Target, a DUF504 domain-containing protein from Methanoculleus: MRTSHRLLLRLYHDPGYDFSRVEIEYVDRGAPGDRSTVQGDRVLALDAQYLEVDAGTHVASIPYHRVRRILYDGGTVWERGAPPAAGRGKPEGP

Starting antibody Fv (chains H: and L:, each numbered sequentially): VH: QVQLQQPGAELVKPGASVKLSCKASGYTFDNQLIHWVKQRPGRGLEWIGRIATVNDRTAYNEKFKSKATLTVDKPSSTAYMALSSLTSADSAVYYCARVRYRGDEWDMYWGQGTTLTVSS VL: QAVVTQESALTTSPGETVTLTCRSSTGAVTTSQGPNWVQEKPDHLFTGLIGGTSNRIPGVPARFSGSLIGDKAALTITGGQTEDEAIYFCALIYDNHLVFGGGTKLTVL

The predicted pose of the binder on its target:
């Protein structure tokens, strides 16, 4: 299981977090900088292979390896290529 | 083969209600956004709204909020649009459509449309 | 209330390149508005052409391409054919809502 997928599952299921405060940045070919951001309240499902997103016109099935950054309350809590946050506590935000 | 099956025509009287169906076949009906679109001659396409099949969440065009109600029946793989308090302005062709992005590929399918005639 | 504007009609000839445009009343069209293009042929036959600004739907001929040009979304048909005579609609996203343009009637003479 990818670390991005594991973190998203924790943010979604742990009652200490509010998933509507999550933002997910992912690779999106054709978008500015080939990046797009989706709010946590647009996430339809966290499936085994895909993050399923309500992208407005369509369902986007985003493989977890395309996730570049996860934010909580506007602060980065995970980023591809960075060391994962330690322990079971909330990541430090701004 | 992916299809969105709609009845060809409906004839109803003013003041009545109607429930239009859109049955999916040829694919799994979970995690879809089903859109509904109205077409009248010379008026182009009007987006009515859409429904997410996984959690029944909807978004509506403000013009249609008091007119249309979108629902899904997952066991039958069918999306529905109920139209209330019908008038002659509701006579149109109504389409359902699905758009999906997976594996760097886009899919888009339109139903054949239901011609609704509201006549006394 | 956002309005999406398209040319009402365009005429082209077989083999020619034609570009259809899609303008937003709120400002420049962005990729985040997810410009979609659909083709309507006689008897209400709708075919999706382009999703997400420039992504050709599988099975759509390579002569169809989508882009942003200046402040507008664009559908370009390179080397148009007689069977491309149709009505072309664009759609843009505004938050959770989709708005269609009025459609462009393309005539191929």
């Amino acid at each position: 299981m990818r670390t991005s997928h594991r973190l998203l599952l924790r943010l979604y299921h742990d009652p200490g977090y509010d998933f509507s405060r999550v933002e997910i940045e992912y690779v999106d070919r054709g978008a500015p900088g080939d990046r797009s951001t989706v709010q946590g309240d647009r996430v339809l499902a966290l499936d085994a292979q895909y993050l399923e997103v309500d992208a407005g016109t369509h369902v986007a099935s985003i493989p977890y390896h395309r996730v570049r950054r996860i934010l909580y309350d506007g602060g980065t809590v995970w980023e591809r290529g960075a060391p994962p946050a330690a322990g079971r506590g909330k990541p430090e935000g701004p | 083969q992916v299809q969105l099956q709609q009845p060809g025509a409906e004839l109803v009287k003013p003041g009545a209600s109607v429930k239009l169906s859109c049955k999916a076949s040829g694919y799994t009906f979970d995690n879809q956004l089903i859109h509904w679109v109205k077409q009248r001659p010379g008026r182009g396409l009007e987006w009515i709204g859409r429904i997410a099949t996984v959690n029944d969440r909807t978004a509506y065009n403000e013009k249609f909020k008091s007119k249309a109600t979108l629902t899904v029946d997952k066991p039958s793989s069918t999306a529905y649009m109920a139209l209330s308090s019908l008038t002659s302005a509701d006579s149109a062709v109504y389409y359902c459509a699905r758009v999906r992005y997976r594996g760097d590929e886009w899919d888009m399918y339109w139903g054949q449309g239901t011609t609704l005639t509201v006549s006394s | 209330q956002a309005v999406v504007t398209q040319e009402s009609a365009l005429t082209t000839s077989p083999g020619e390149t034609v570009t259809l445009t899609c303008r937003s009343s709120t400002g420049a069209v962005t990729t985040s508005q997810g410009p979609n293009w659909v083709q309507e042929k006689p008897d209400h036959l709708f075919t999706g052409l382009i999703g997400g600004t420039s992504n050709r739907i599988p099975g759509v001929p390579a002569r169809f391409s989508g882009s942003l040009i200046g402040d507008k979304a664009a559908l370009t048909i390179t080397g148009g054919q007689t069977e491309d005579e149709a009505i072309y609609f664009c759609a843009l996203i505004y938050d959770n809502h989709l708005v269609f343009g009025g459609g462009t009637k393309l005539t191929v003479l």

All structures and binding effects described here are predicted by computation, and none has been measured.

## Mutant 1

H:Trp106 to Leu with L:Asn96 to Trp is predicted to weaken binding severely, so the starting design remains the incumbent. There, H:Trp106 rests against the target's His58 and L:Asn96 hydrogen-bonds to its Arg42 (target residues carry no prefix). The mutant cannot be placed reliably, leaving it unclear whether the smaller heavy-chain residue or the bulkier light-chain one is responsible.

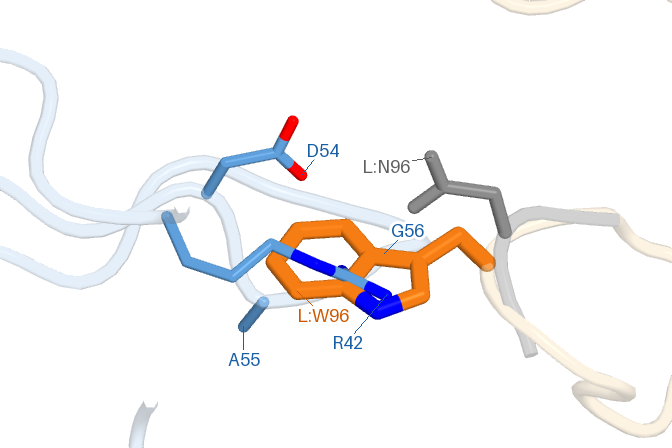
L:Asn96 to Trp is overlaid on the starting pose near Arg42, Asp54 and Gly56, with the old side chain gray, the new one orange and the target blue. Throughout, dashed lines are the polar contacts of just the one model drawn; the text follows the consensus of the predictions, so the two can differ.

## Mutant 2

H:Val99 to Leu with H:Tyr101 to Leu ranks higher and becomes the incumbent. H:Leu99 keeps the contact with His58 and adds a backbone hydrogen bond to Val59. H:Leu101 gives up the tyrosine's packing on His58 but retains the main-chain bonds to Val59 and Ser61, and H:Gly103 gains another to Ser61. Closer backbone pairing between CDR-H3 and this target strand may outweigh the losses, which include H:Arg102's salt bridge to Glu52 and hydrogen bond to Ser61.

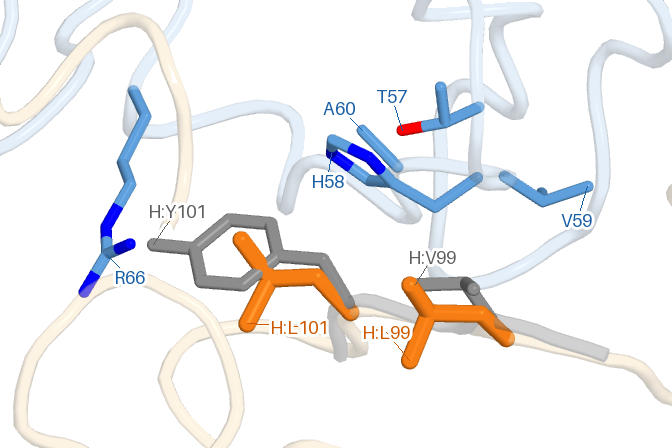
H:Val99 to Leu and H:Tyr101 to Leu are shown with Thr57, His58, Val59 and Ala60.

## Mutant 3

H:Leu33 to Pro with H:Arg100 to Ile scores far below the incumbent and is discarded. H:Leu33 in CDR-H1 normally covers Asp54, Thr57, His58 and Val59, while H:Arg100 lies against Val59. No dependable pose emerges for the mutant. Proline has less reach and lacks a backbone NH, so it could disturb this patch, but the two mutations cannot be separated.

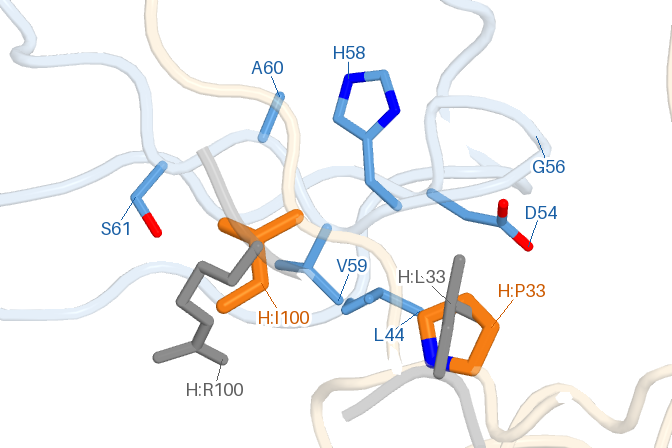
H:Leu33 to Pro and H:Arg100 to Ile are overlaid on the incumbent's pose near Asp54, His58 and Val59.

## Mutant 4

H:Leu33 to Thr with H:Asn55 to Ile is predicted to diminish binding and is not kept. Threonine still touches Thr57 and His58 but no longer reaches Asp54 or Val59. H:Ile55 packs against Leu44, which the asparagine only grazed, and H:Arg57 gains a salt bridge to Asp54. These additions apparently fail to offset the shorter side chain at H:33.

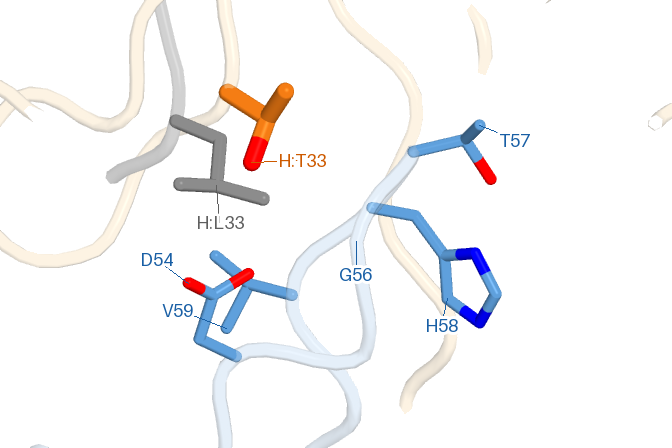
H:Leu33 to Thr is shown with Asp54, Thr57, His58 and Val59.

## Mutant 5

H:Arg50 to Thr with H:Leu99 to Phe ranks about level with the incumbent, which stays. Removing H:Arg50 costs a salt bridge to Asp54 and a hydrogen bond to the Gly56 backbone, but also removes a positive charge from beside Arg42. H:Arg57 takes over the pairing with Asp54, perhaps cushioning the loss. H:Phe99 reproduces the leucine's contacts with His58 and Val59.

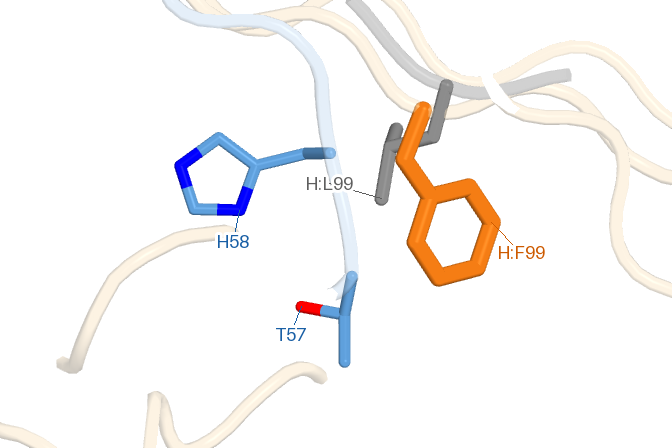
H:Leu99 to Phe is shown with Thr57 and His58.

## Mutant 6

H:Leu99 to Ala with H:Leu101 to Arg leaves predicted binding essentially unchanged and is not adopted. Even alanine preserves the His58 contact and the backbone bond to Val59, suggesting that H:99 tolerates a range of sizes. H:Arg101 keeps its main-chain bonds and adds a salt bridge to Asp28, with no net benefit in this combination.

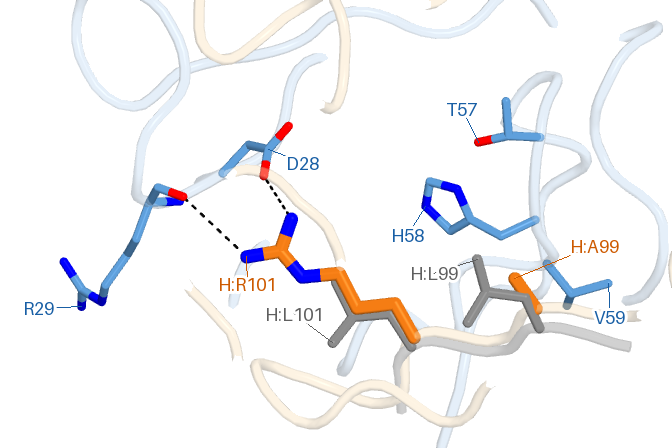
H:Leu99 to Ala and H:Leu101 to Arg are shown with Asp28, His58 and Val59.

## Mutant 7

H:Arg100 to Tyr with L:Asn96 to Tyr ranks lower and is dropped. H:Tyr100 adds a hydrogen bond to Glu52 and packing on Ser61 to the existing Val59 contact. L:Tyr96 still hydrogen-bonds to Arg42 and now lies against both that residue and Gly56. The interface gains contacts, so they do not account for the decline.

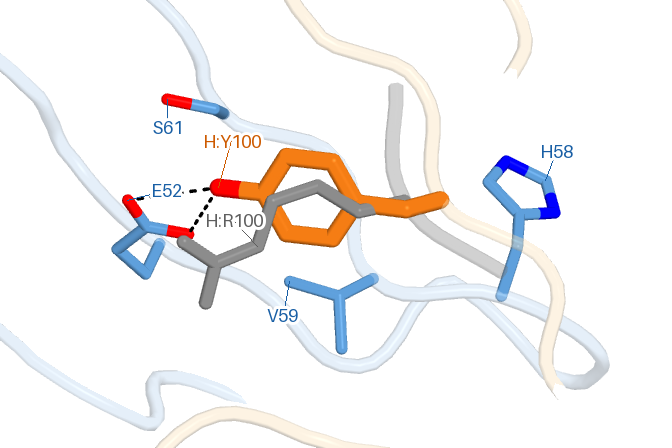
H:Arg100 to Tyr is shown with Glu52, Val59 and Ser61.

## Mutant 8

H:Arg57 to Asn with L:Thr31 to Ile scores roughly the same as the incumbent, which is retained. The asparagine removes a like charge near Arg42 but makes no lasting contact of its own. In CDR-L1, isoleucine stays against Gly30 but lacks the hydroxyl that bonded to its backbone. The two effects may cancel, or both may be small.

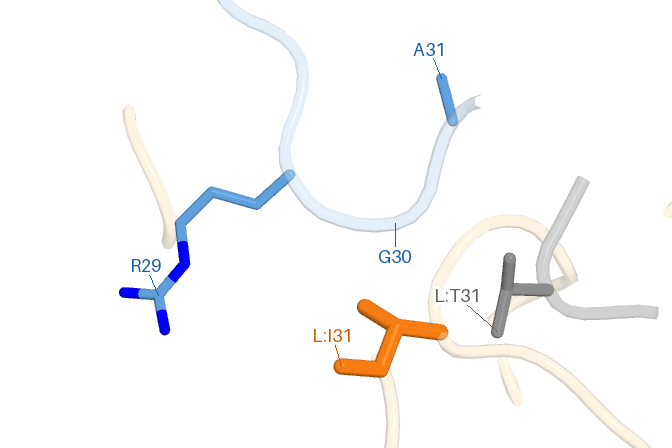
L:Thr31 to Ile is shown with Arg29, Gly30 and Ala31.

## Mutant 9

H:Val54 to Ser with H:Arg102 to His has little predicted effect on binding and is set aside. The small, polar serine loses most of the valine's hydrophobic contact with Leu44. H:His102 packs against Tyr50 and Ser61 as arginine does and adds a hydrogen bond to Ser61, suggesting that a ring can substitute for the arginine here.

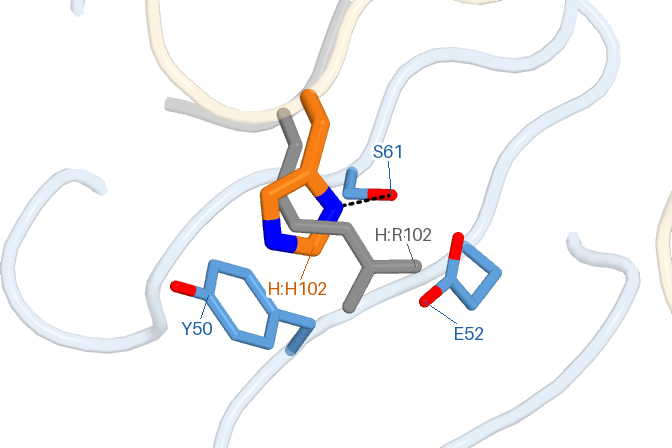
H:Arg102 to His is shown with Tyr50, Glu52 and Ser61.

## Mutant 10

H:Arg100 to His with H:Leu101 to Lys is predicted to strengthen binding, and this mutant becomes the incumbent. H:His100 holds the Val59 contact and adds a hydrogen bond to Ser61. H:Lys101 forms a salt bridge with Asp28 while preserving the backbone pairing, and H:Asp104 now packs against Arg29. Since arginine made the same bridge in mutant 6 without a net gain, the improvement may depend on the combination.

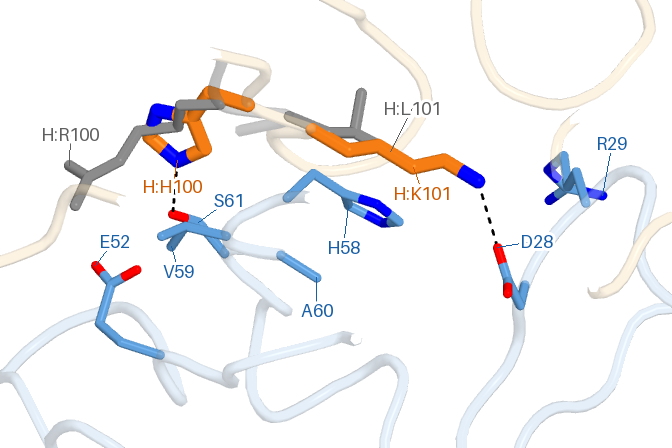
H:Arg100 to His and H:Leu101 to Lys are shown with Asp28, Arg29, Val59 and Ser61.

## Mutant 11

H:Leu33 to Val with H:His100 to Asn ranks far lower and is rejected. Like threonine earlier, valine reaches Thr57 and His58 but misses Asp54 and Val59. H:Asn100 only brushes the strand and loses the Ser61 hydrogen bond, and H:Leu99 loses its backbone bond to Val59. Several contacts converging on Val59 thus fade together, which plausibly explains the size of the drop.

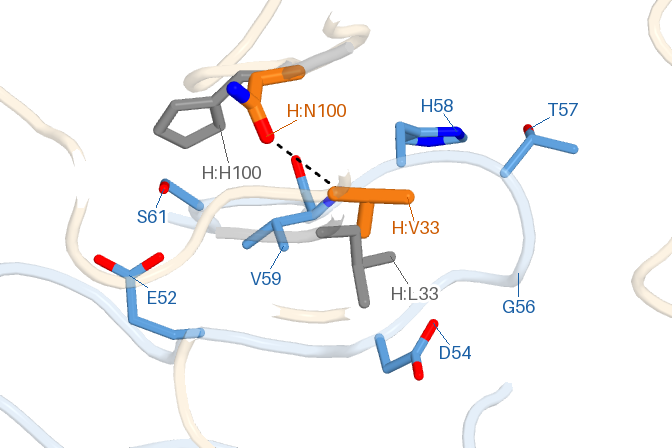
H:Leu33 to Val and H:His100 to Asn are shown with Asp54, His58, Val59 and Ser61.

## Mutant 12

H:Arg50 to Tyr with H:Asp104 to Glu scores below the incumbent and is not carried forward. Tyrosine replaces the salt bridge to Asp54 with a neutral hydrogen bond and merely packs against Gly56. H:Glu104 pairs only with Arg66, whereas aspartate bridges both Arg29 and Arg66. Losing two ion pairs is a likely cause, although mutant 5 tolerated removal of H:Arg50 when H:Arg57 stepped in.

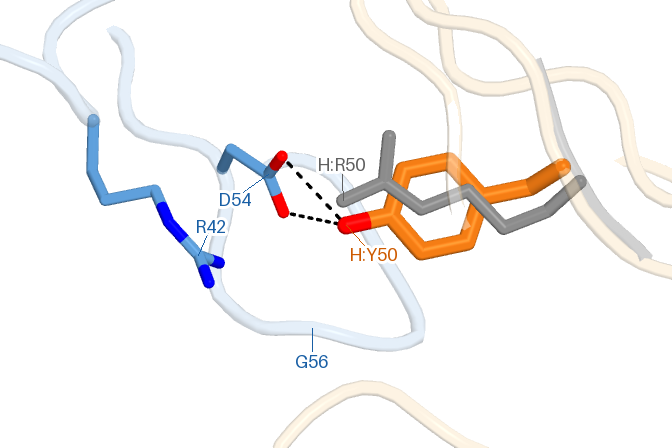
H:Arg50 to Tyr is shown with Arg42, Asp54 and Gly56.

## Mutant 13

H:Leu33 to Tyr with H:Leu99 to Thr ranks alongside the incumbent without replacing it. Tyrosine covers the same patch as leucine and hydrogen-bonds to Asp54, so a larger residue appears to fit. H:Thr99 stays against His58 but trades the bond to Val59 for one to the Thr57 backbone. CDR-H2 gains contacts with Leu44, while H:His35 loses its packing on Thr57 and H:Arg50 its bond to Gly56.

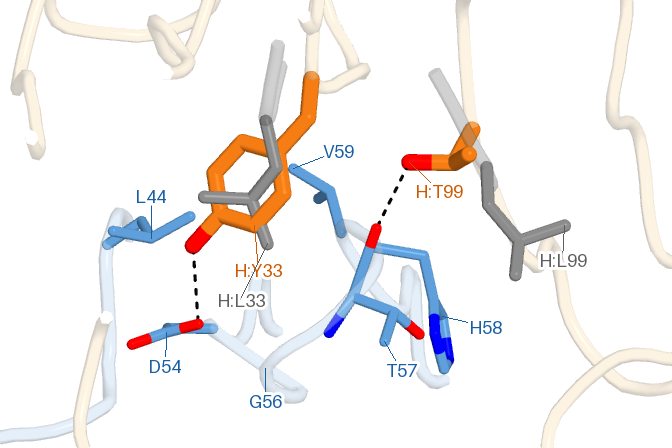
H:Leu33 to Tyr and H:Leu99 to Thr are shown with Asp54, Thr57, His58 and Val59.

## Mutant 14

H:Trp106 to His with L:Leu98 to His is predicted to diminish binding sharply, and the incumbent stands. The smaller ring at H:106 no longer holds contact with His58. L:His98 still meets Thr57, though with a more polar surface than leucine. Together with mutant 1, this suggests a need for the broad tryptophan ring, although neither mutant changes it alone.

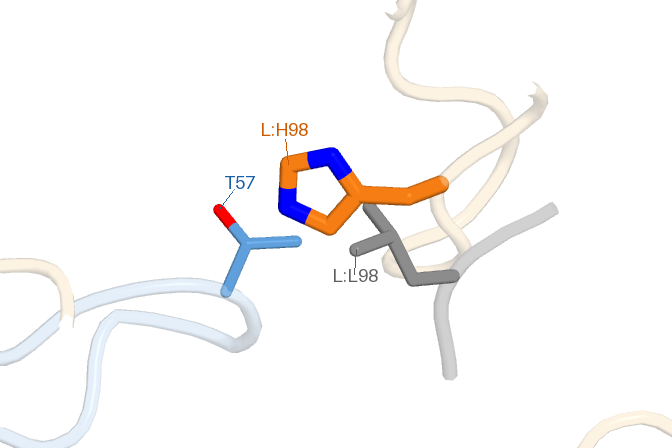
L:Leu98 to His is shown with Thr57.

## Mutant 15

H:His100 to Arg with H:Lys101 to Glu ranks lower and is discarded. H:Arg100 keeps the Val59 and Ser61 contacts and adds a salt bridge to Glu52. H:Glu101 retains the backbone pairing and hydrogen-bonds to His58, but puts a negative charge beside Asp28, and H:Asp104 loses its packing on Arg29. Turning attraction to Asp28 into repulsion is the most plausible explanation.

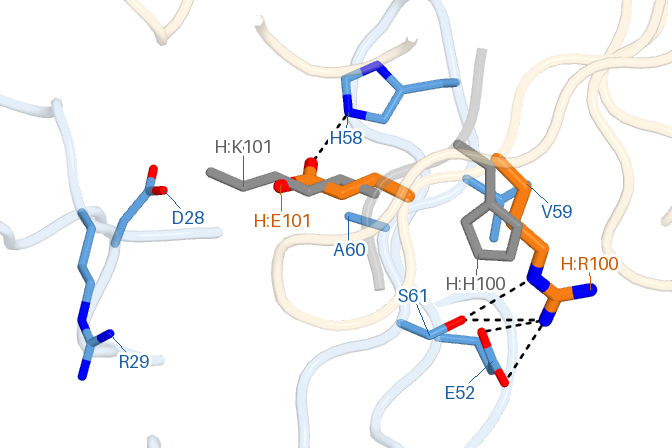
H:His100 to Arg and H:Lys101 to Glu are shown with Asp28, Glu52, His58 and Ser61.

## Mutant 16

H:Leu33 to Ile with L:Asn96 to Glu is predicted to boost binding and becomes the incumbent. Isoleucine preserves the contacts with Asp54, Thr57, His58 and Val59. L:Asn96 now only skims Arg42 and Gly56, whereas glutamate forms a salt bridge with the former and packs against the latter. Its charge lies close to Asp54, but H:Arg57 gains a bridge to that residue and H:Arg50 no longer sits near Arg42. Better charge balance probably helps, though isoleucine may also contribute.

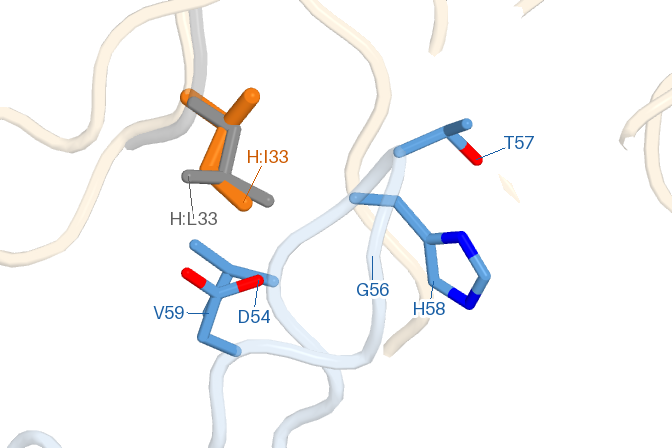
H:Leu33 to Ile is shown with Asp54, Thr57, His58 and Val59.

## Mutant 17

H:Gly103 to Asn with L:Glu96 to Pro is predicted to weaken binding and is not kept. H:Asn103 maintains the backbone bond to Ser61, touches Pro63 and hydrogen-bonds to Arg66. Proline, however, cannot pair with Arg42 and makes only glancing contact with Gly56 and Thr57. H:Arg57 also loses its bridge to Asp54, so disruption of this charge network seems to outweigh the gains.

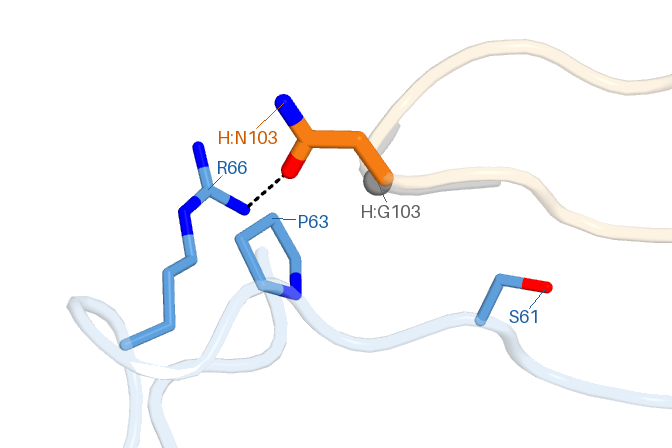
H:Gly103 to Asn is shown with Ser61, Pro63 and Arg66.

## Mutant 18

H:Arg102 to Asp with L:Leu98 to Glu scores far below the incumbent and is rejected. Aspartate appears too short to cover Tyr50 and Ser61, as arginine and histidine both do. L:Glu98 remains against Thr57 but brings a charge to a contact previously made by a nonpolar side chain. Either could contribute to the loss.

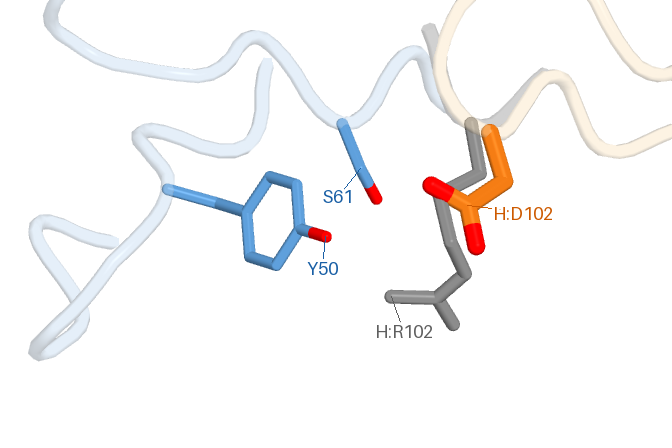
H:Arg102 to Asp is shown with Tyr50 and Ser61.

## Final design and target preferences

Mutant 16 is the best design overall and ranks far higher than the start, with moderate confidence in its predicted interface. It carries H:Ile33, H:Leu99, H:His100, H:Lys101 and L:Glu96.

Final sequence: VH: QVQLQQPGAELVKPGASVKLSCKASGYTFDNQIIHWVKQRPGRGLEWIGRIATVNDRTAYNEKFKSKATLTVDKPSSTAYMALSSLTSADSAVYYCARLHKRGDEWDMYWGQGTTLTVSS VL: QAVVTQESALTTSPGETVTLTCRSSTGAVTTSQGPNWVQEKPDHLFTGLIGGTSNRIPGVPARFSGSLIGDKAALTITGGQTEDEAIYFCALIYDEHLVFGGGTKLTVL

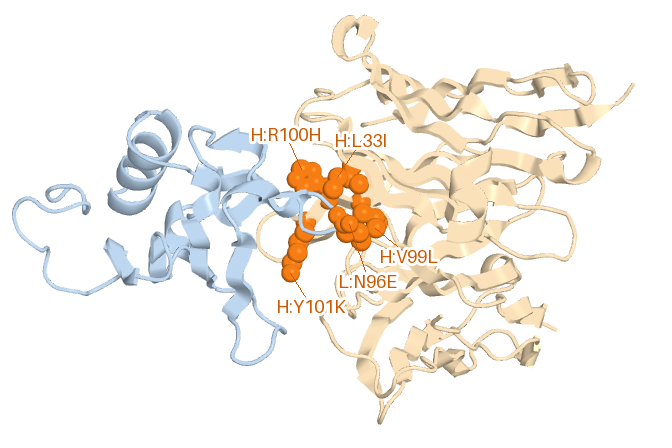
The final complex is shown with the target pale blue, the binder pale orange and the side chains that differ from the start as orange spheres.

The predictions favor a binder that pairs its CDR-H3 backbone, through H:101 and H:103, with Val59 and Ser61 and covers the adjoining stretch from Asp54 to His58. H:33 needs enough reach to span that patch, as Ile, Leu and Tyr do. Trp at H:106 against His58 and Leu at L:98 against Thr57 are best retained. His suits H:100, Arg or His suits H:102, and H:99 is permissive.

Around this core, the predictions favor complementary charges: Lys at H:101 for Asp28, Asp at H:104 for Arg29 and Arg66, Glu at L:96 for Arg42, and arginine at H:50 or H:57 for Asp54. They argue against Pro, Thr or Val at H:33, acids at H:101 or H:102, polar replacements at L:98, and aromatics or proline at L:96. Because every mutant changes two positions, these individual preferences remain inferences.